# Minibinder variants against an AraC family ligand binding domain

The target was the AraC family ligand binding domain-containing protein from Candidatus Bathyarchaeota archaeon, possibly one domain of it.

Target sequence: MSAKDTEKIGCWEAHLGSHLKVIASGERMTLIQSVIRSGSKIPPQSHPHEQITFCLQGEAIFRIGRETFQIKKGYSLIIPPNIMHSGMAIGNQEYLSVEAFSTPRQDLLRGEFKPTGSR

Starting binder sequence: MITSAEEFARFIDLFLEFLEEFGIELDPEAQYFFYRVSEDVLDGMSLEEAVELLRRVYRELQQ

Every structure and outcome here reflects a computational prediction of the interface, not a laboratory measurement.

Variant 1. Y35N replaced a tyrosine in binder helix 2 that lay against target H15, L16 and P43 and hydrogen-bonded to H15 and the L16 backbone. Carrying it, the binder was predicted to bind worse than the parent sequence, here the starting design. No reliable binding arrangement emerged. Asparagine can form hydrogen bonds, but probably lacked the ring's reach and surface.

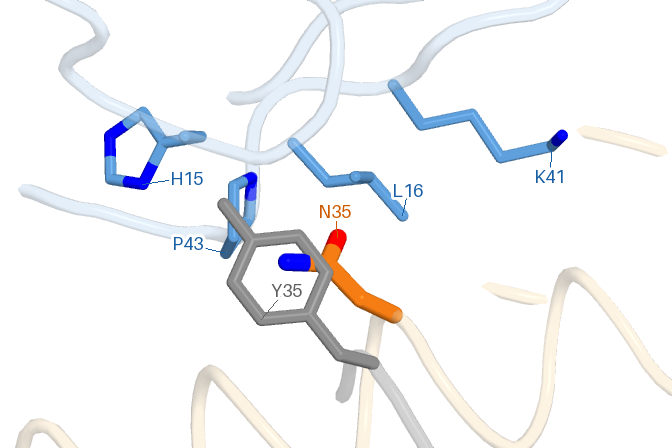
Y35N beside target H15, L16 and P43, with the old side chain gray, the new one orange and target residues blue. In every panel, a dashed line is a polar contact in that particular model; the text counts only contacts that most of the models share.

Variant 2. A9G, L16F and Y35R were combined. In binder helix 1, A9 had touched target R63, and L16 had met target P44 and M84; Y35 had its contacts around target H15. The predicted effect was much weaker binding, and the binder could not be placed with confidence. Glycine may have destabilized the helix, or either long replacement may have fitted badly.

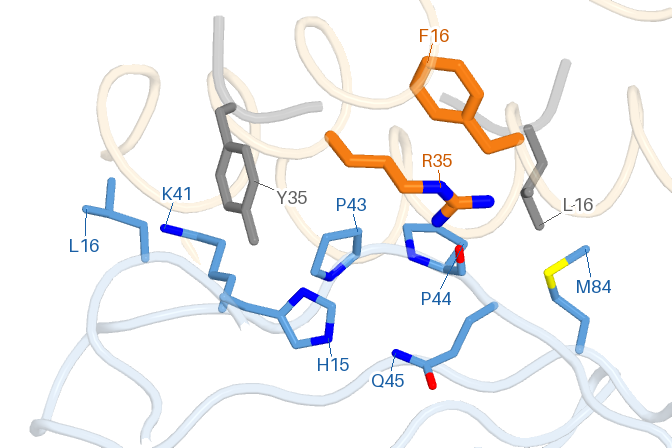
Y35R and L16F, overlaid on the parent pose, near target H15, L16, P44 and M84.

Variant 3. This combined S4W, F8Y and Q31L. Binder S4, in the opening loop, had grazed target I61; F8, in helix 1, had rested on strand residues I61, R63, S86, G87 and M88; Q31, in helix 2, had touched P43. With these substitutions, the predicted hold loosened greatly, leaving the pose uncertain. An added hydroxyl may have crowded the F8 site, though the other changes could also have been responsible.

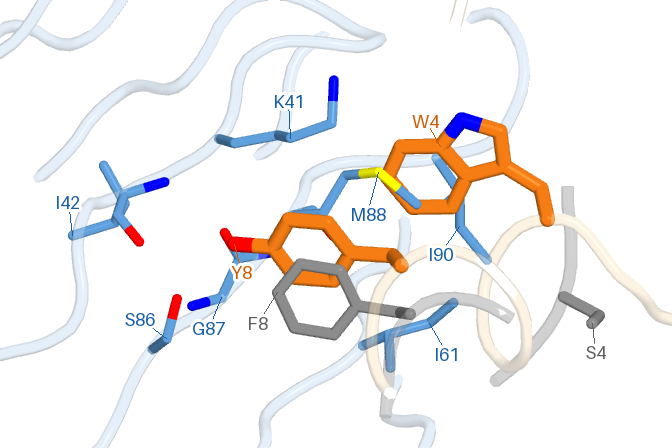
F8Y and S4W, overlaid on the parent pose, near target I61, S86, G87 and M88.

Variant 4. F8A, A9N and L26V altered the binder's ring on the target strands, its neighbor beside target R63, and a loop leucine touching target P44, Q45 and M84. Together they severely impaired predicted binding, and no dependable complex was obtained. Alanine and valine both removed nonpolar surface, a plausible cause that was not separated from A9N.

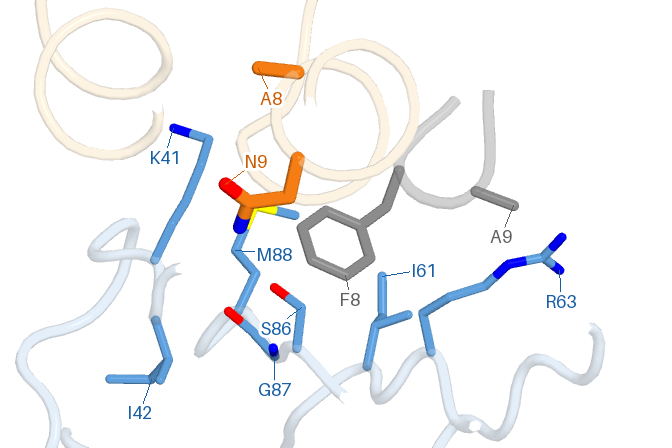
F8A and A9N, overlaid on the parent pose, near target I61, R63, S86 and M88.

Variant 5. A5V, F8L and Y35F changed a helix 1 alanine touching target I61, the ring on the target strands, and the tyrosine bonded to target H15 and L16. The binder was expected to bind far worse, and its placement was unresolved. Though conservative, the substitutions added a β-branched residue to a helix and removed both a ring and a hydroxyl, any of which may have mattered.

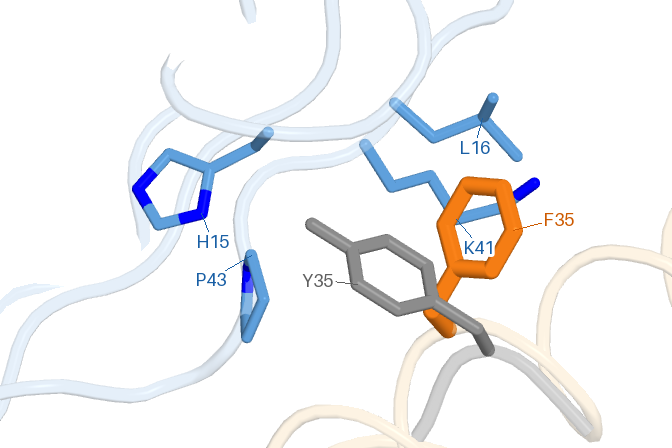
Y35F, overlaid on the parent pose, near target H15, L16 and P43.

Variant 6. D27S, P28H and Q31N clustered around the start of binder helix 2. D27 and P28 had made no lasting target contact, while Q31 had touched target P43. Once they were introduced, predicted binding improved, and this became the parent sequence. N31 kept the P43 contact, H28 brushed target K114, and S27 stayed clear. A shorter amide or the reach toward K114 may have helped, but neither was tested alone.

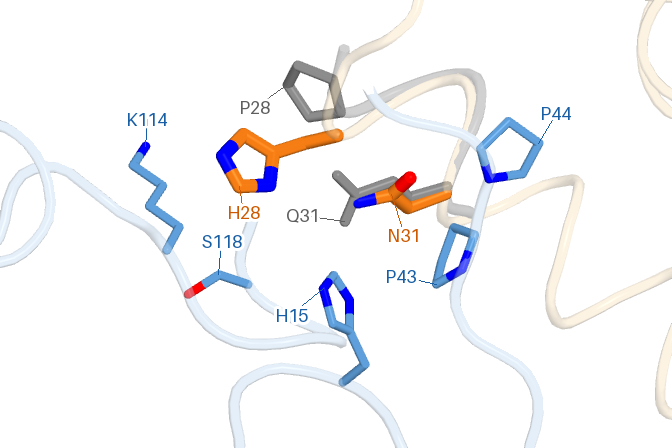
Q31N and P28H near target P43, P44 and K114.

Variant 7. I2M and F8M replaced a binder loop residue touching target M88 and the ring that now met target K41 as well as the other strand residues. Carrying both, the binder was predicted to bind worse than the parent sequence. M2 lost regular contact, and M8 kept target I61, S86, G87 and M88 but not K41 or R63. Flexible methionine probably covered this surface less fully than a flat ring, although I2M may have contributed.

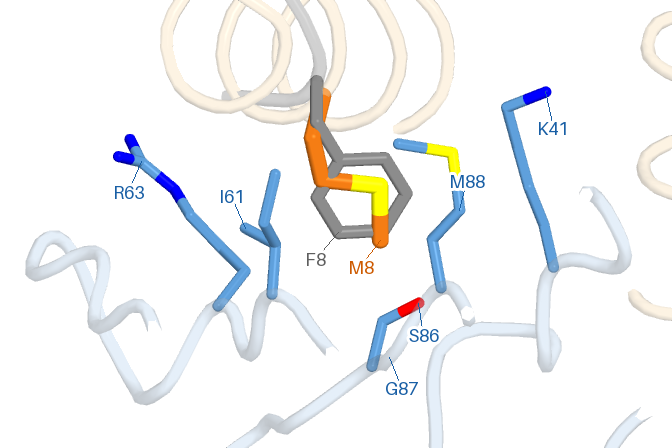
F8M among target K41, I61, R63, S86, G87 and M88.

Variant 8. S4M lengthened the binder loop residue that had only grazed target I61. Its predicted effect was to leave binding neither stronger nor weaker, and the parent sequence stayed. M4 reached target I61, M88 and I90, but binder I2 lost target M88 and binder F8 lost target R63. The new packing seemed to be offset by these losses.

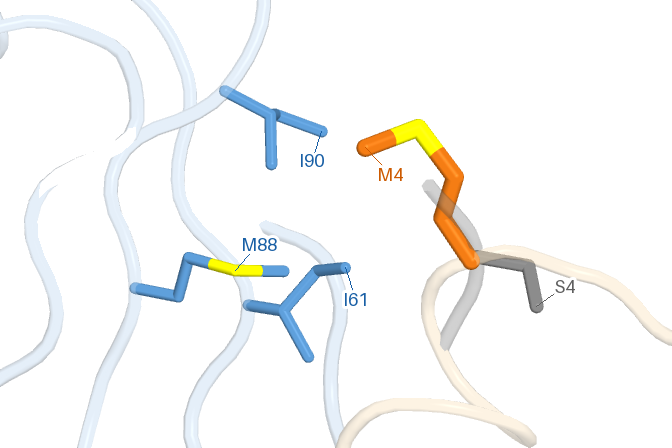
S4M beside target I61, M88 and I90.

Variant 9. Y35L replaced the binder tyrosine, which in this parent bonded to target H15 and the L16 backbone and lay against L16, P43 and T116. With it, the modelled hold loosened. L35 made no consistent target contact. Together with Y35N, this suggested that a shorter side chain, whether polar or nonpolar, could not span the gap.

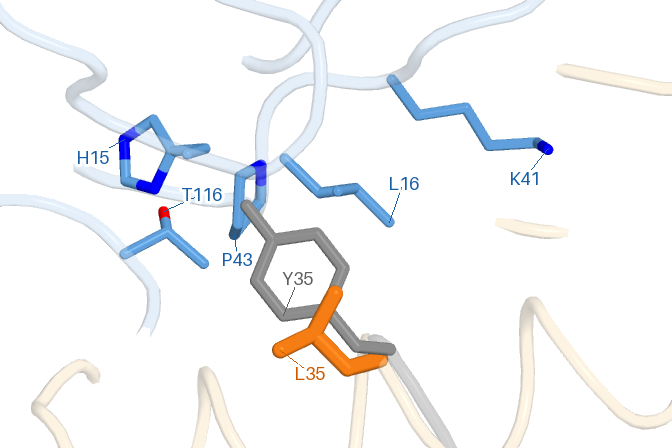
Y35L near target H15, L16, P43 and T116.

Variant 10. S4V, F8M and F34Y altered the binder serine near target I61, the ring on the target strands, and a helix 2 ring lying along target K41, I42, P43 and P44. The combination greatly impaired predicted binding and gave no trustworthy pose. F8M had already appeared in a variant predicted to bind worse, and a hydroxyl at 34 may have lacked room, but the causes could not be separated.

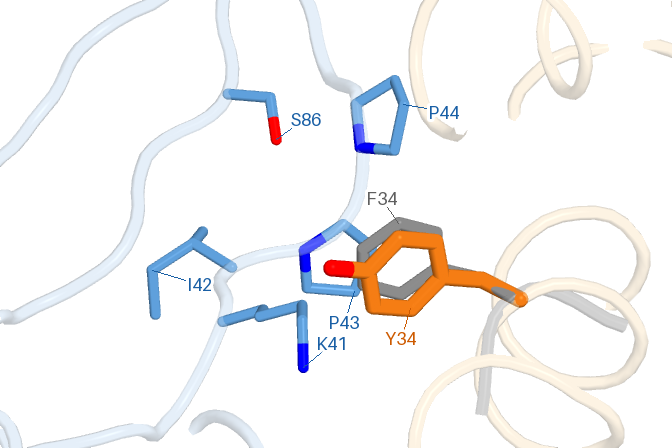
F34Y, overlaid on the parent pose, near target K41, I42, P43 and P44.

Variant 11. D13W replaced the aspartate in binder helix 1 that formed a salt bridge with target R63. With this substitution alone, the binder was expected to bind far worse. Its position on the target became uncertain. Tryptophan removed the charge pairing and added considerable bulk, and either could explain the result.

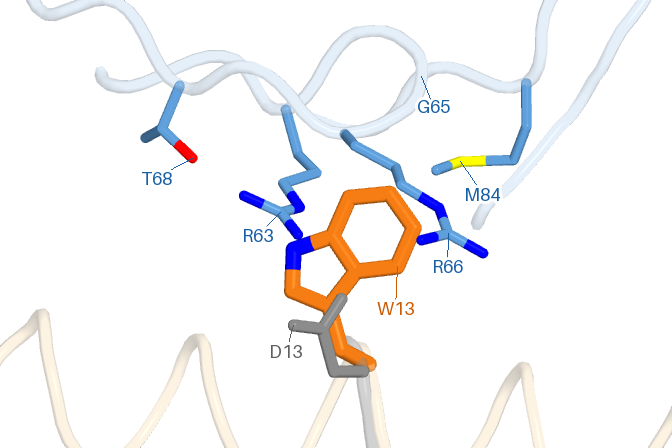
D13W, overlaid on the parent pose, near target R63, T68 and M84.

Variant 12. N31F put an aromatic ring in place of the binder amide touching target P43. When it was introduced, predicted binding weakened sharply, with no convincing docked arrangement. Glutamine and asparagine had both been accommodated here, so the site probably had too little room for a rigid ring or preferred a polar group.

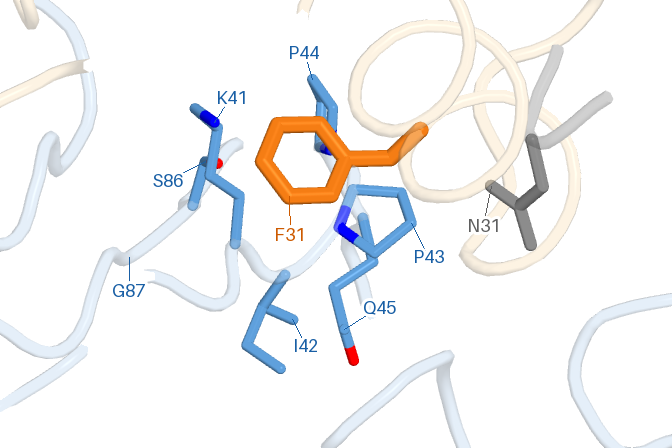
N31F, overlaid on the parent pose, near target P43, P44 and Q45.

Variant 13. S4T and F15Y changed the binder serine at the edge of target I61 and a helix 1 ring resting on target P44. Carrying them, the binder was predicted to bind better, and it became the parent sequence. Both new residues kept much the same contacts. Elsewhere, binder S38 gained a hydrogen bond to target K41, while binder Y35 lost its bond to target H15. These shifts did not clearly explain the gain.

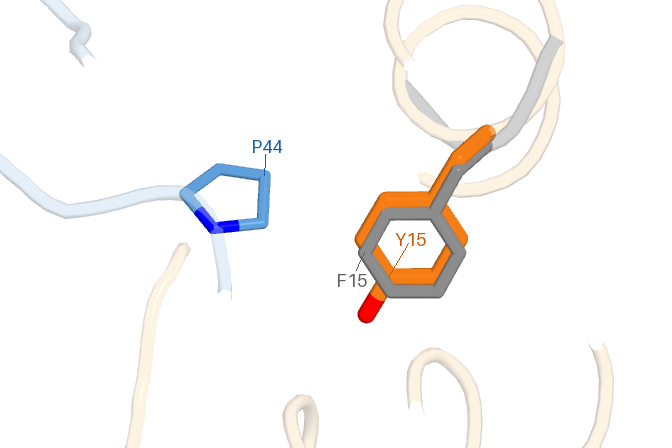
F15Y beside target P44.

Variant 14. I2F, H28E and Y35L were combined. Binder I2 had touched target K41 and M88, H28 had skimmed target F113, K114 and G117, and Y35 had met target L16 and P43. The computed effect was much weaker binding. F2 kept the isoleucine's partners, E28 made no stable contact despite the nearby lysine, and L35 retained only P43. Binder F8 also lost target K41, though binder S38 now lay against it. Y35L, already unfavorable alone, probably explained part of the decline.

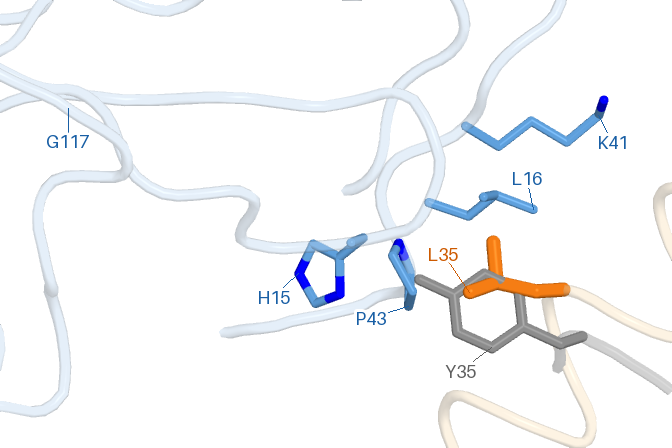
Y35L near target H15, L16, K41 and P43.

Variant 15. L42D replaced a leucine in binder helix 2 that had no persistent contact with the target. With it, the predicted hold tightened, and this became the parent sequence. D42 formed a salt bridge with target K41, while binder L26 lost target Q45. The gain probably came from giving the lysine a charged partner from a previously unused position.

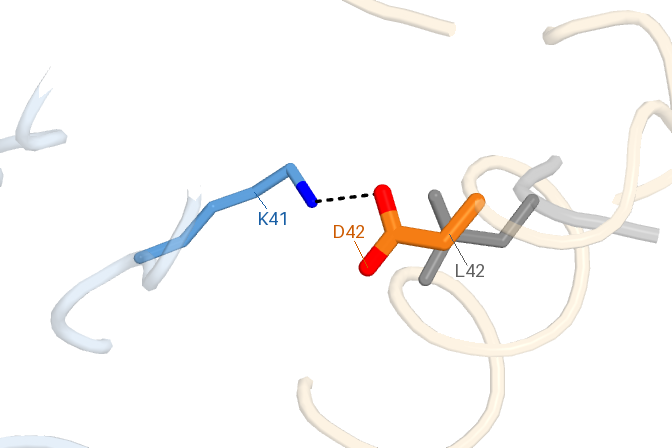
L42D beside target K41.

Variant 16. F8E and S38Q replaced the binder's ring on the target strands and the helix 2 serine hydrogen-bonded to target K41. The pair severely impaired predicted binding. E8 formed a salt bridge with K41 and kept target M88, but lost I61, R63, S86 and G87. Q38 touched K41 without the hydrogen bond. Binder A9 and F11 also lost their contacts, although L26 regained target Q45. Another salt bridge apparently could not compensate for so much lost packing.

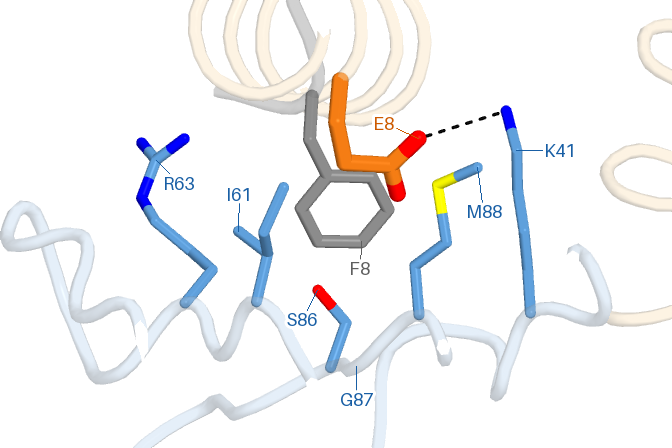
F8E among target K41, I61, R63, S86, G87 and M88.

Variant 17. I12M, H28Y and S38V were combined. Binder I12, in helix 1, had touched target R63 and S86; H28 had met target K114 and T116, bonding to the K114 backbone; S38 had bonded to target K41. The binder was expected to bind about equally well, so the parent sequence stayed. M12 added target P44, Y28 moved to P115, and V38 lay against K41. The old hydrogen bonds and the packing of binder A9 and F11 disappeared, perhaps balanced by new bonds from the binder backbone to target K41 and R63.

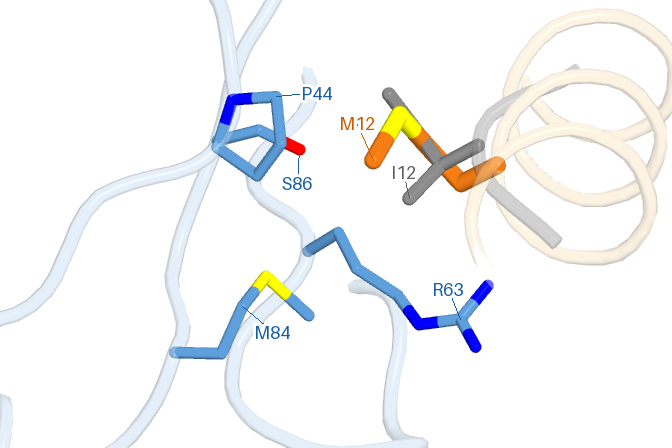
I12M near target P44, R63, M84 and S86.

Variant 18. Y32R changed a residue in binder helix 2 that had no regular target contact. After its introduction, predicted binding stayed about the same, and it was not carried forward. R32 also stayed clear of the target, and binder A9 lost target T68. The position probably lay too far from the interface to matter much.

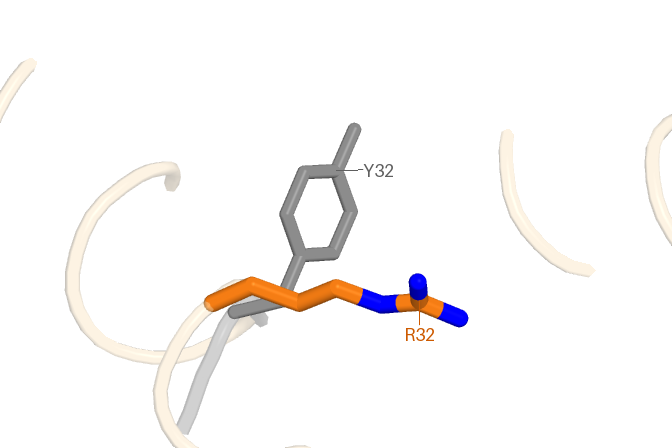
Y32R, with no target residue close enough to be drawn.

The best design was variant 15, carrying S4T, F15Y, D27S, P28H, Q31N and L42D. It was predicted to bind far better than the starting design, with a confidently modelled interface.

Final binder sequence: MITTAEEFARFIDLYLEFLEEFGIELSHEANYFFYRVSEDVDDGMSLEEAVELLRRVYRELQQ

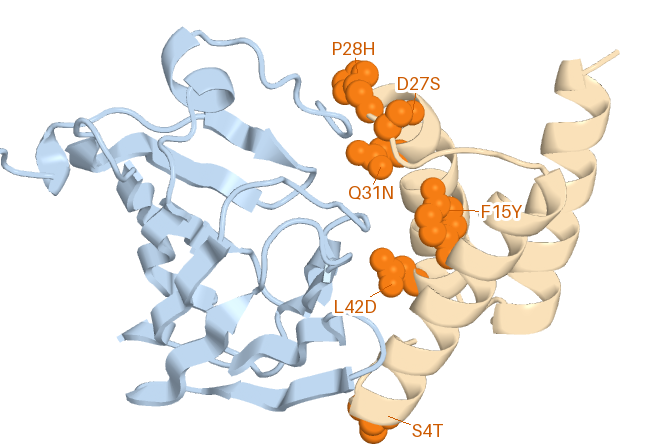
The final complex, with the target pale blue, the binder pale orange and side chains that differ from the start as orange spheres.

The predictions favored a binder that covered the target's strands and its P43–P44 loop with aromatic and aliphatic side chains. Binder F8 spanned target K41, I61, R63 and S86 to M88, supported by binder I2, A9, F11 and I12. Every variant replacing F8 fared worse, though each carried other substitutions. Binder F34 lay along target K41 to P44, and binder Y15, L16 and L26 gathered around target P44. Position 35 favored tyrosine, which in the final model reached target H15, L16, P43 and T116.

Around this packing, the predictions favored aspartates at binder 13 and 42, paired with target R63 and K41, and a modest polar side chain at 31. Binder S38 and H28 added hydrogen bonds to target K41 and the K114 backbone, but appeared replaceable in combination, and positions 4 and 32 tolerated change. The substitutions to avoid were shorter side chains at 35, bulky aromatics at 13 or 31, and probably any exchange of the ring at 8 for a charge.